Designing a minibinder against an HTH gntR-type domain-containing protein

The target is an HTH gntR-type domain-containing protein from Actinomycetota.

Target sequence: MIVVIDPKSPTPPFEQLRAQVVEQTRAGSLAAGTRLPTVRRLAEDLGVAPGTVARAYRELEADGLIETRGRNGSFIRPQGDPGEQAVQEAARAYADRVLRLGVSPEQALAYARAALGA

Starting binder sequence: SRPLLEAQQALWPRLFKIFQAVRKVYDTELRAAIAAGDAERAAEVERVLGGRLQRLADRLYRLQKRIREEKREVAEEEGIQ

The predicted pose of the binder on its target:
Amino acid sequence: MIVVIDPKSPTPPFEQLRAQVVEQTRAGSLAAGTRLPTVRRLAEDLGVAPGTVARAYRELEADGLIETRGRNGSFIRPQGDPGEQAVQEAARAYADRVLRLGVSPEQALAYARAALGA
Amino acid sequence: SRPLLEAQQALWPRLFKIFQAVRKVYDTELRAAIAAGDAERAAEVERVLGGRLQRLADRLYRLQKRIREEKREVAEEEGIQ
């Protein structure tokens, strides 16, 4: 796992860490079953607070990309593309919320495009 | 010294840009090798480009550490009257 935190980025360090792990998982450079560094070790290596790393790990676990095995540490989940499932569920949640607010499907797509910076 | 600090601060973003470029190629090549089922190509990408990427990351970490130390030294020199 190779992570570099840009201290001048407007993106918070926990989000930079989270996004880089997601990208490496999608690219295949972090294989299923790979053990992640401990929160303390990674925080020391990156020069960030342990709470920053802990938050990123919690978010990755919530999205199904890693699992925590108690004192044995955290691991990249061993099967499938859990990021794809999380993306599909996020898309469904977005659609449900905006359609309930009376937003048309076309306008919902326009809002989504703008939020993604497309 | 302030000239040294400014040189170090100018270097970090240039080295980071190189790191980002290598990462993009590495991710693209690794994804392509995996999609093709080419385990030997994937291992080669990991060894060559993954190795380069790790060395660039290590240089960025060490440079950032030196920048933090040099900032402290400059602050002490300029605060001493």
């Amino acid at each position: 796992m190779i992570v570099v935190i840009d201290p001048k980025s407007p993106t918070p360090p926990f989000e930079q860490l989270r996004a880089q792990v997601v990208e490496q998982t999608r690219a295949g450079s972090l294989a299923a079953g790979t053990r992640l560094p401990t929160v303390r070790r990674l925080a020391e290596d990156l020069g960030v607070a342990p709470g920053t790393v802990a938050r990123a790990y919690r978010e990755l676990e919530a999205d199904g990309l890693i699992e925590t095995r108690g004192r044995n540490g955290s691991f990249i989940r061993p099967q499938g593309d859990p990021g794809e499932q999380a993306v599909q569920e996020a898309a469904r949640a977005y659609a449900d919320r905006v359609l309930r607010l009376g937003v048309s499907p076309e306008q919902a797509l326009a809002y989504a495009r703008a939020a993604l910076g497309a | 010294s302030r000239p040294l600090l400014e040189a170090q601060q100018a270097l970090w973003p240039r080295l980071f840009k190189i790191f980002q470029a290598v990462r993009k190629v590495y991710d693209t090549e690794l994804r392509a090798a995996i999609a093709a089922g080419d385990a030997e190509r994937a291992a080669e990408v990991e060894r060559v480009l993954g190795g380069r990427l790790q060395r660039l990351a290590d240089r960025l970490y060490r440079l950032q550490k030196r920048i933090r130390e040099e900032k402290r030294e400059v602050a002490e020199e300029e605060g001493i009257q």

Every structure and every effect on binding described here is a computational judgment of a modelled interface, not a measurement.

What is the likely effect of asparagine in place of Phe16 and serine in place of Arg23, both in the binder's first helix? Phe16 rests against target Val4 and Asp6, while Arg23 hydrogen-bonds to target Gln20 and the Ile2 backbone.

Prediction: Likely a large loss in binding, so the starting design remains the current lead. No reliable bound structure emerges. These small polar side chains probably leave the target's N-terminal loop poorly covered.

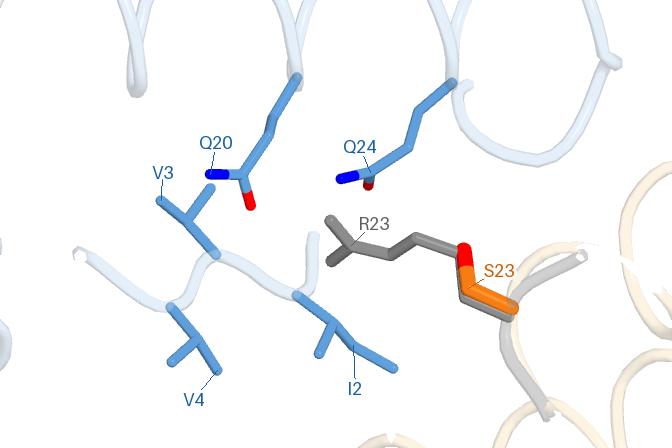
Serine (orange) in place of Arg23 (gray), overlaid on the earlier pose, with target Ile2, Gln20 and Gln24 in blue. Only one of the repeated predictions is pictured each time, with dashes for its possible hydrogen bonds; the description keeps to bonds found in a majority of the models.

Do alanine in place of Leu53 and asparagine in place of Tyr61, in the second helix, improve binding? Leu53 contacts target Ile2, and Tyr61 grazes target Asp45 and Leu46.

Prediction: Yes, computed binding goes up, and this variant becomes the current lead. Ala53 only brushes target Ile2, but Asn61 hydrogen-bonds to the target backbone at Val3 and Ile5 and meets Leu46. Binder Gln64 and Arg68 gain bonds to the target backbone at Leu46 and Gly47, respectively. Smaller side chains may let the helix settle closer.

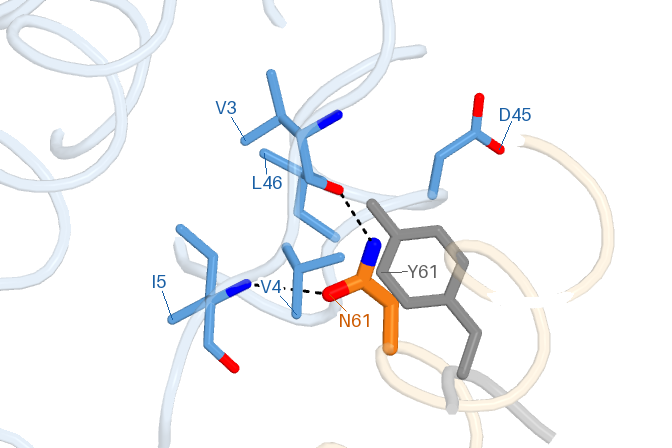
Asparagine in place of Tyr61, with target Val3, Ile5, Asp45 and Leu46.

Is a variant with glutamate in place of Leu30 and valine in place of Ala57 predicted to bind more strongly? First-helix Leu30 contacts target Ser29; second-helix Ala57 skims target Ile2, Val3 and Val4.

Prediction: No, it is expected to bind far more weakly. The complex cannot be modelled confidently. Branched valine may crowd the target loop, and glutamate puts a charge where a nonpolar contact was.

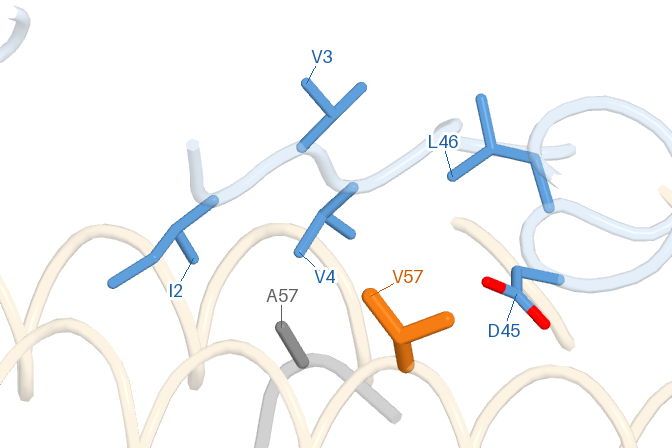
Valine in place of Ala57, overlaid on the earlier pose near target Ile2, Val3 and Val4.

What consequence do tyrosine in place of Arg23 and phenylalanine in place of Ala57 have for binding? Arg23 bonds to the target's Ile2 backbone, and Ala57 lies beside the same loop.

Prediction: Modelled binding becomes much weaker. No dependable arrangement is found, possibly because an aromatic ring cannot fit where alanine sits.

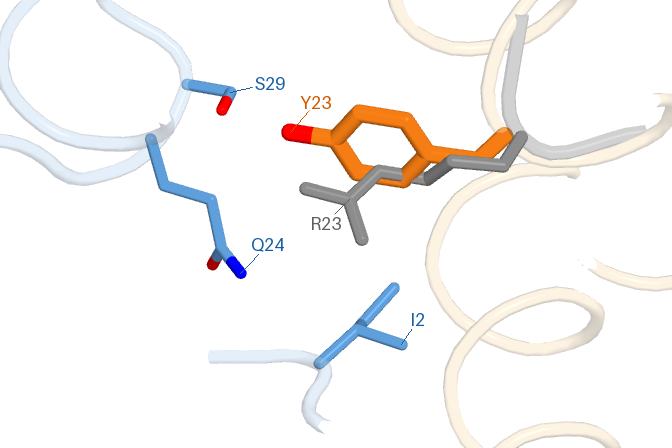
Tyrosine in place of Arg23, overlaid on the earlier pose near target Ile2, Gln24 and Ser29.

Say the first helix carries phenylalanine in place of Trp12 and alanine in place of Glu29. Trp12 covers target Val4, Asp6 and Pro7; Glu29 has no lasting target contact. Gain, loss or no real change?

Prediction: A computed loss. Phe12 keeps only target Pro7, and Ala29 also lacks a steady partner. The smaller ring probably spans too little of the loop.

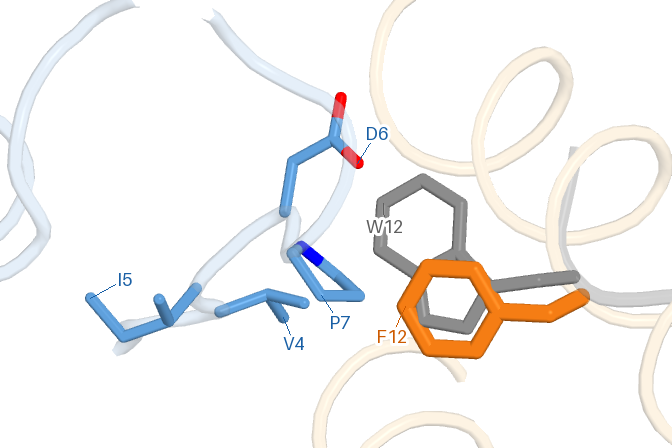
Phenylalanine in place of Trp12, with target Val4 through Pro7.

What is the likely effect of threonine in place of Ile34 and phenylalanine in place of Leu60? First-helix Ile34 grazes target Gly28; second-helix Leu60 presses against target Val4.

Prediction: Likely a loss in binding. Thr34 brushes target Ala27. Phe60 retains target Val4, but binder Trp12 loses it, suggesting that the added bulk displaces a neighbor.

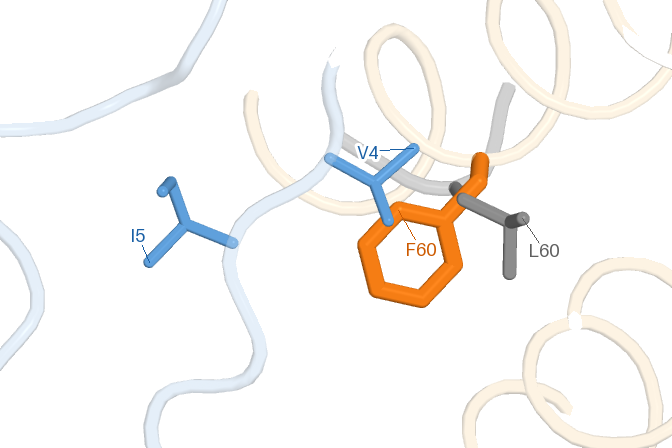
Phenylalanine in place of Leu60, with target Val4 and Ile5.

Do asparagine in place of Arg23 and threonine in place of second-helix Arg68 improve binding? These arginines hydrogen-bond to the target backbone at Ile2 and Gly47, respectively.

Prediction: No, the variant is predicted to bind worse. Asn23 hardly reaches target Ile2, and Thr68 makes no stable contact. Both may be too short to replace what arginine supplies.

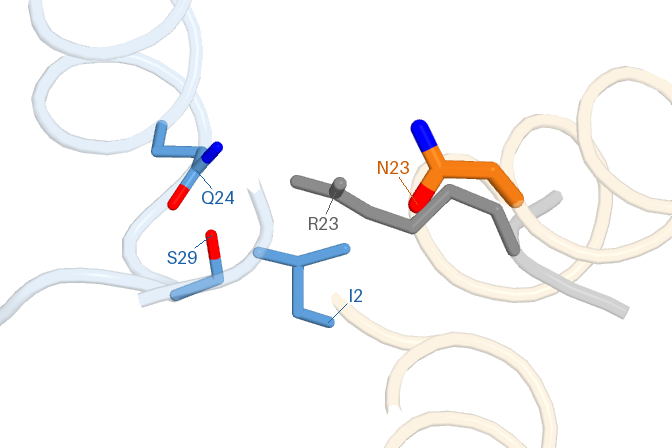
Asparagine in place of Arg23, with target Ile2, Gln24 and Ser29.

Is a variant with leucine in place of Trp12 and phenylalanine in place of Gln54 predicted to bind more strongly? Trp12 spans target Val4, Asp6 and Pro7; second-helix Gln54 skims target Met1 and Ile2.

Prediction: No, it is expected to bind more weakly. Phe54 settles against target Ile2, but Leu12 holds only target Pro7. Losing tryptophan's broad face may outweigh the new packing.

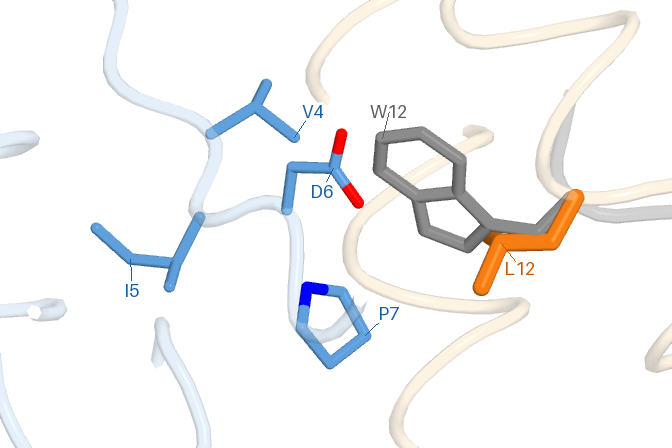
Leucine in place of Trp12, with target Val4 through Pro7.

What consequence do alanine in place of Glu29 and glutamine in place of Asn61 have? Glu29 has no steady target partner; Asn61 bonds to the target's Val3 and Ile5 backbone and touches Leu46.

Prediction: Modelled binding becomes weaker. Ala29 remains unengaged, Gln61 keeps only the bond to target Val3, and binder Gln64 and Arg68 lose their backbone bonds. The longer amide may nudge the second helix outward.

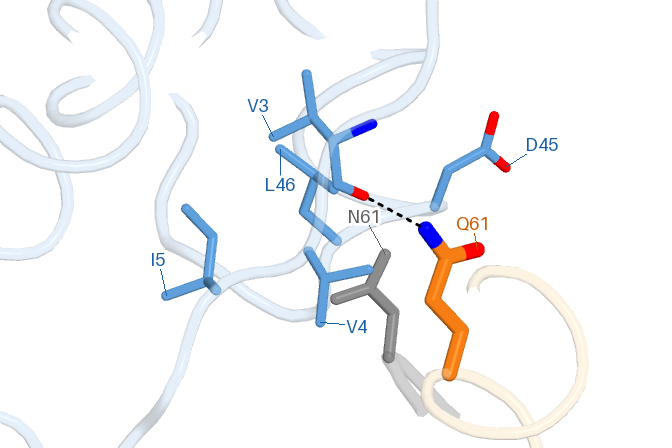
Glutamine in place of Asn61, with target Val3, Ile5 and Leu46.

Say glutamine in place of Asn61 comes instead with phenylalanine in place of Tyr26, a first-helix residue that grazes target Ile2. Gain, loss or no real change?

Prediction: A computed loss. Phe26 meets target Ser29, and Gln61 again bonds only to target Val3. The repeated pattern suggests that glutamine fits less well than asparagine, although neither variant isolates it.

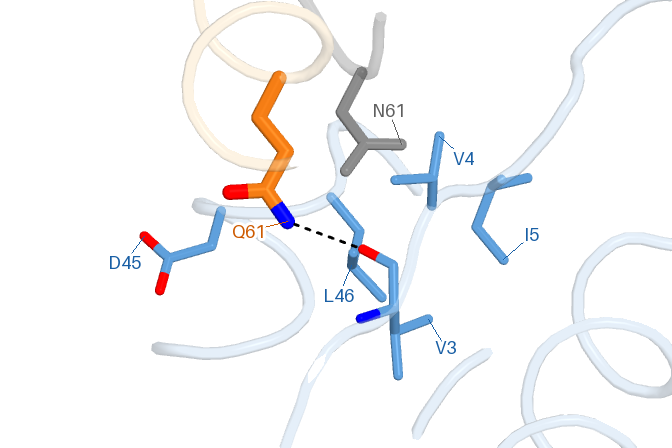
Glutamine in place of Asn61, beside target Val3, Ile5, Asp45 and Leu46.

What is the likely effect of valine in place of Ala57 and tryptophan in place of Leu60? Ala57 lightly touches target Ile2 through Val4, and Leu60 rests on that same Val4.

Prediction: Likely a large loss in binding. No trustworthy complex results. Extra bulk on successive helical turns probably leaves the target loop too little room.

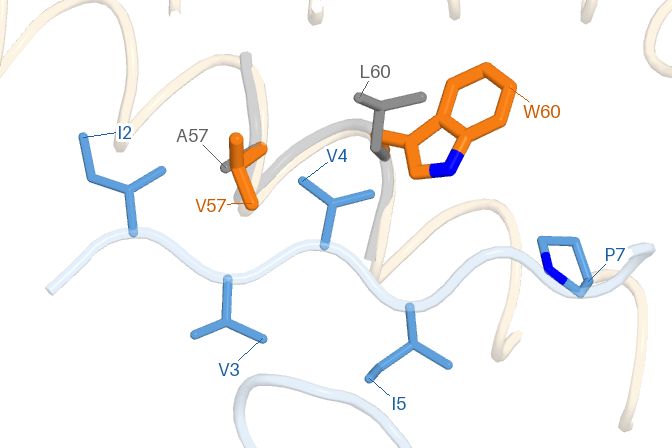
Valine in place of Ala57 and tryptophan in place of Leu60, overlaid on the earlier pose near target Ile2 through Ile5.

Do proline in place of Arg23 and serine in place of Ala53 improve binding? Arg23 bonds to the backbone of target Ile2, a residue Ala53 just reaches.

Prediction: No, computed binding is far worse. The binder's placement becomes uncertain. Proline may distort the first helix, while serine brings a polar group near a hydrophobic side chain.

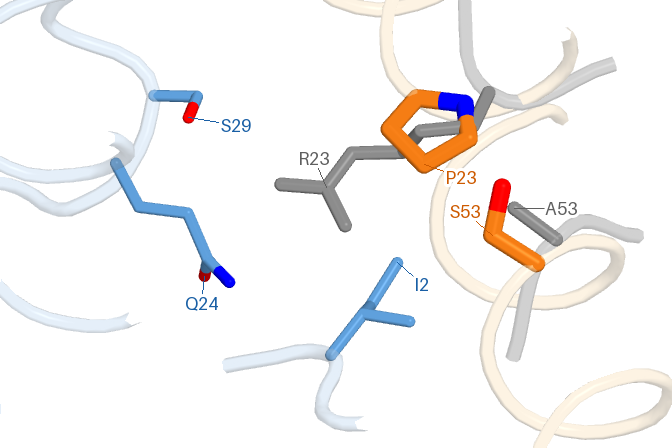
Proline in place of Arg23 and serine in place of Ala53, overlaid on the earlier pose near target Ile2, Gln24 and Ser29.

Is a variant with tyrosine in place of Trp12 and serine in place of Ala57 predicted to bind more strongly? Trp12 covers target Val4, Asp6 and Pro7; Ala57 skims target Ile2 through Val4.

Prediction: No, it is expected to bind far more weakly. Tyr12 merely brushes target Val4 and Ile5, while Ser57 keeps alanine's light contacts. Lost ring packing and a hydroxyl in a tight, nonpolar spot could both contribute.

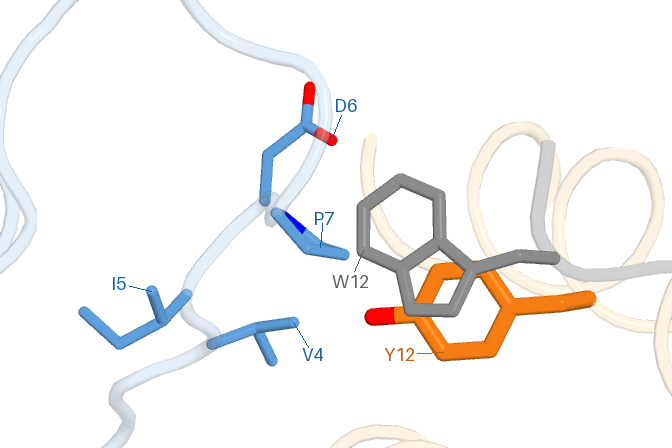
Tyrosine in place of Trp12, with target Val4 through Pro7.

What consequence do phenylalanine in place of Arg31 and leucine in place of Arg68 have? First-helix Arg31 grazes target Ala27; Arg68 bonds to the target's Gly47 backbone.

Prediction: Essentially none; modelled binding is about the same, and the current lead stays. Phe31 lies against target Ala27, while Leu68 scarcely meets target Gly47. Added packing may offset lost hydrogen bonding.

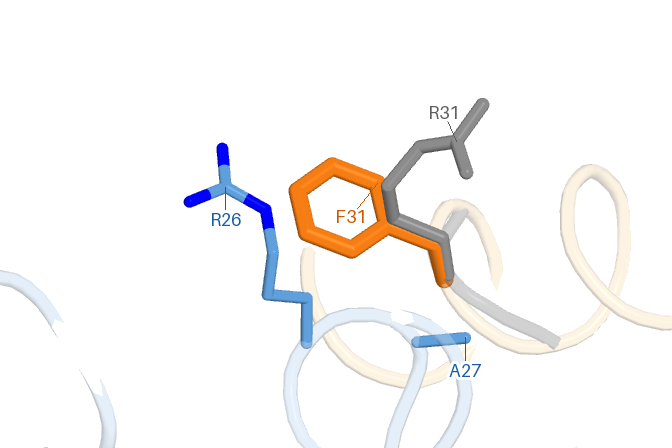
Phenylalanine in place of Arg31, with the earlier binder overlaid on the new pose near target Arg26 and Ala27.

Say the binder carries isoleucine in place of Gln54 and tyrosine in place of Leu60. Gln54 brushes target Met1 and Ile2; Leu60 contacts target Val4. Gain, loss or no real change?

Prediction: A computed loss. Ile54 engages target Ile2, and Tyr60 keeps target Val4 while bonding to the Ile5 backbone. However, binder Trp12 loses target Val4 and binder Asn61 loses target Ile5 and Leu46. As with phenylalanine, a ring at position 60 seems to compete with its neighbors.

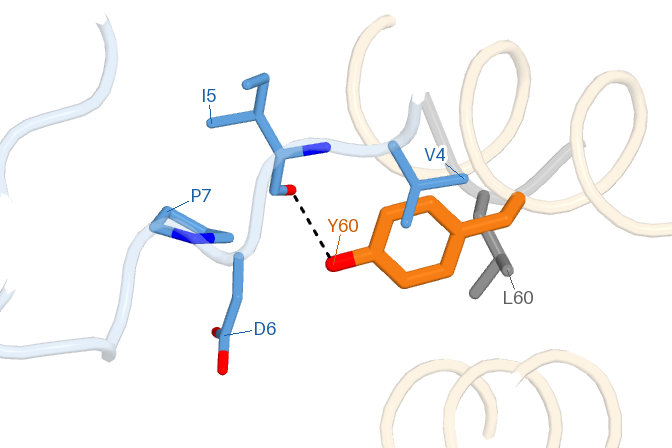
Tyrosine in place of Leu60, with target Val4 through Pro7.

What is the likely effect of leucine in place of Arg23 and methionine in place of Gln54? Arg23 bonds to the target's Ile2 backbone; Gln54 skims target Met1 and Ile2.

Prediction: Likely a loss in binding. Met54 nestles against target Met1 and Ile2, but Leu23 only grazes the latter. Leucine may lack the reach to replace the lost bond with packing.

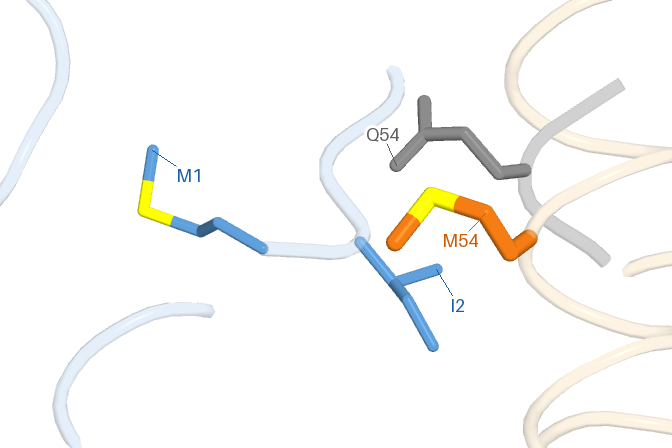
Methionine in place of Gln54, with target Met1 and Ile2.

Do valine in place of Phe19 and tryptophan in place of Ala57 improve binding? First-helix Phe19 lies across target Ile2 and Val4, a stretch Ala57 lightly touches.

Prediction: No, the variant is predicted to bind far worse. No convincing bound structure appears. Valine probably removes hydrophobic cover, while tryptophan may block the loop's approach.

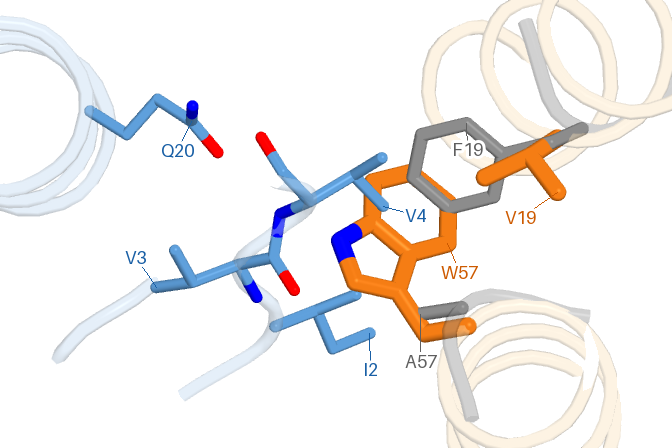
Valine in place of Phe19 and tryptophan in place of Ala57, overlaid on the earlier pose near target Ile2, Val3 and Val4.

Is a variant with methionine in place of Arg23 and isoleucine in place of Asp27 predicted to bind more strongly? Arg23 bonds to the target's Ile2 backbone; first-helix Asp27 brushes target Ser29.

Prediction: Yes, it is expected to bind far more strongly and becomes the current lead. Met23 fits against target Ile2 and Gln24, Ile27 meets target Glu23 and Ala27, and binder Tyr26 hydrogen-bonds to target Ser29. Some second-helix bonds to the target backbone disappear. Flexible methionine plausibly trades a bond for packing, while isoleucine removes a negative charge near target Glu23, but their contributions cannot be separated.

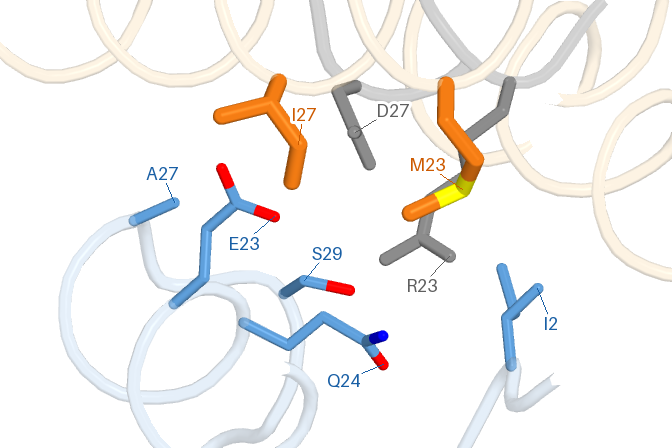
Methionine in place of Arg23 and isoleucine in place of Asp27, with target Ile2, Glu23, Gln24, Ala27 and Ser29.

This variant is the best overall, carrying Met23, Ile27, Ala53 and Asn61, with predicted binding far better than that of the starting design.

Final binder sequence: SRPLLEAQQALWPRLFKIFQAVMKVYITELRAAIAAGDAERAAEVERVLGGRAQRLADRLNRLQKRIREEKREVAEEEGIQ

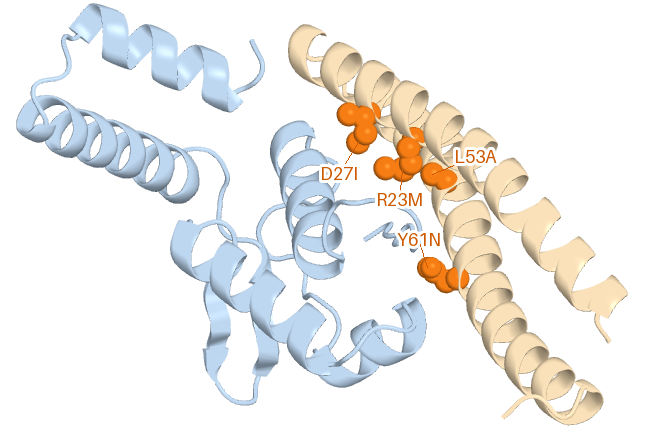
The final complex, with the target pale blue, the binder pale orange and side chains that differ from the start as orange spheres.

The predictions favor a binder that covers the target's N-terminal loop, especially Ile2, Val4 and Pro7, with closely fitting hydrophobic side chains. On the binder, that means broad tryptophan at 12, phenylalanine at 16 and 19, leucine at 60 and small alanine at 57. They also favor flexible Met23 paired with nonpolar Ile27 toward target Glu23, Gln24 and Ala27, and binder Ala53 paired with Asn61, whose short amide bonds to the target's Val3 backbone.

Because the changes come in pairs, preferences at single positions remain inferences. The predictions argue against anything larger than alanine at binder position 57, rings at 60, smaller residues at 12, glutamine at 61, and proline or short polar residues at 23, where leucine and tyrosine variants also fare poorly. A negative charge near target Glu23 also looks best avoided.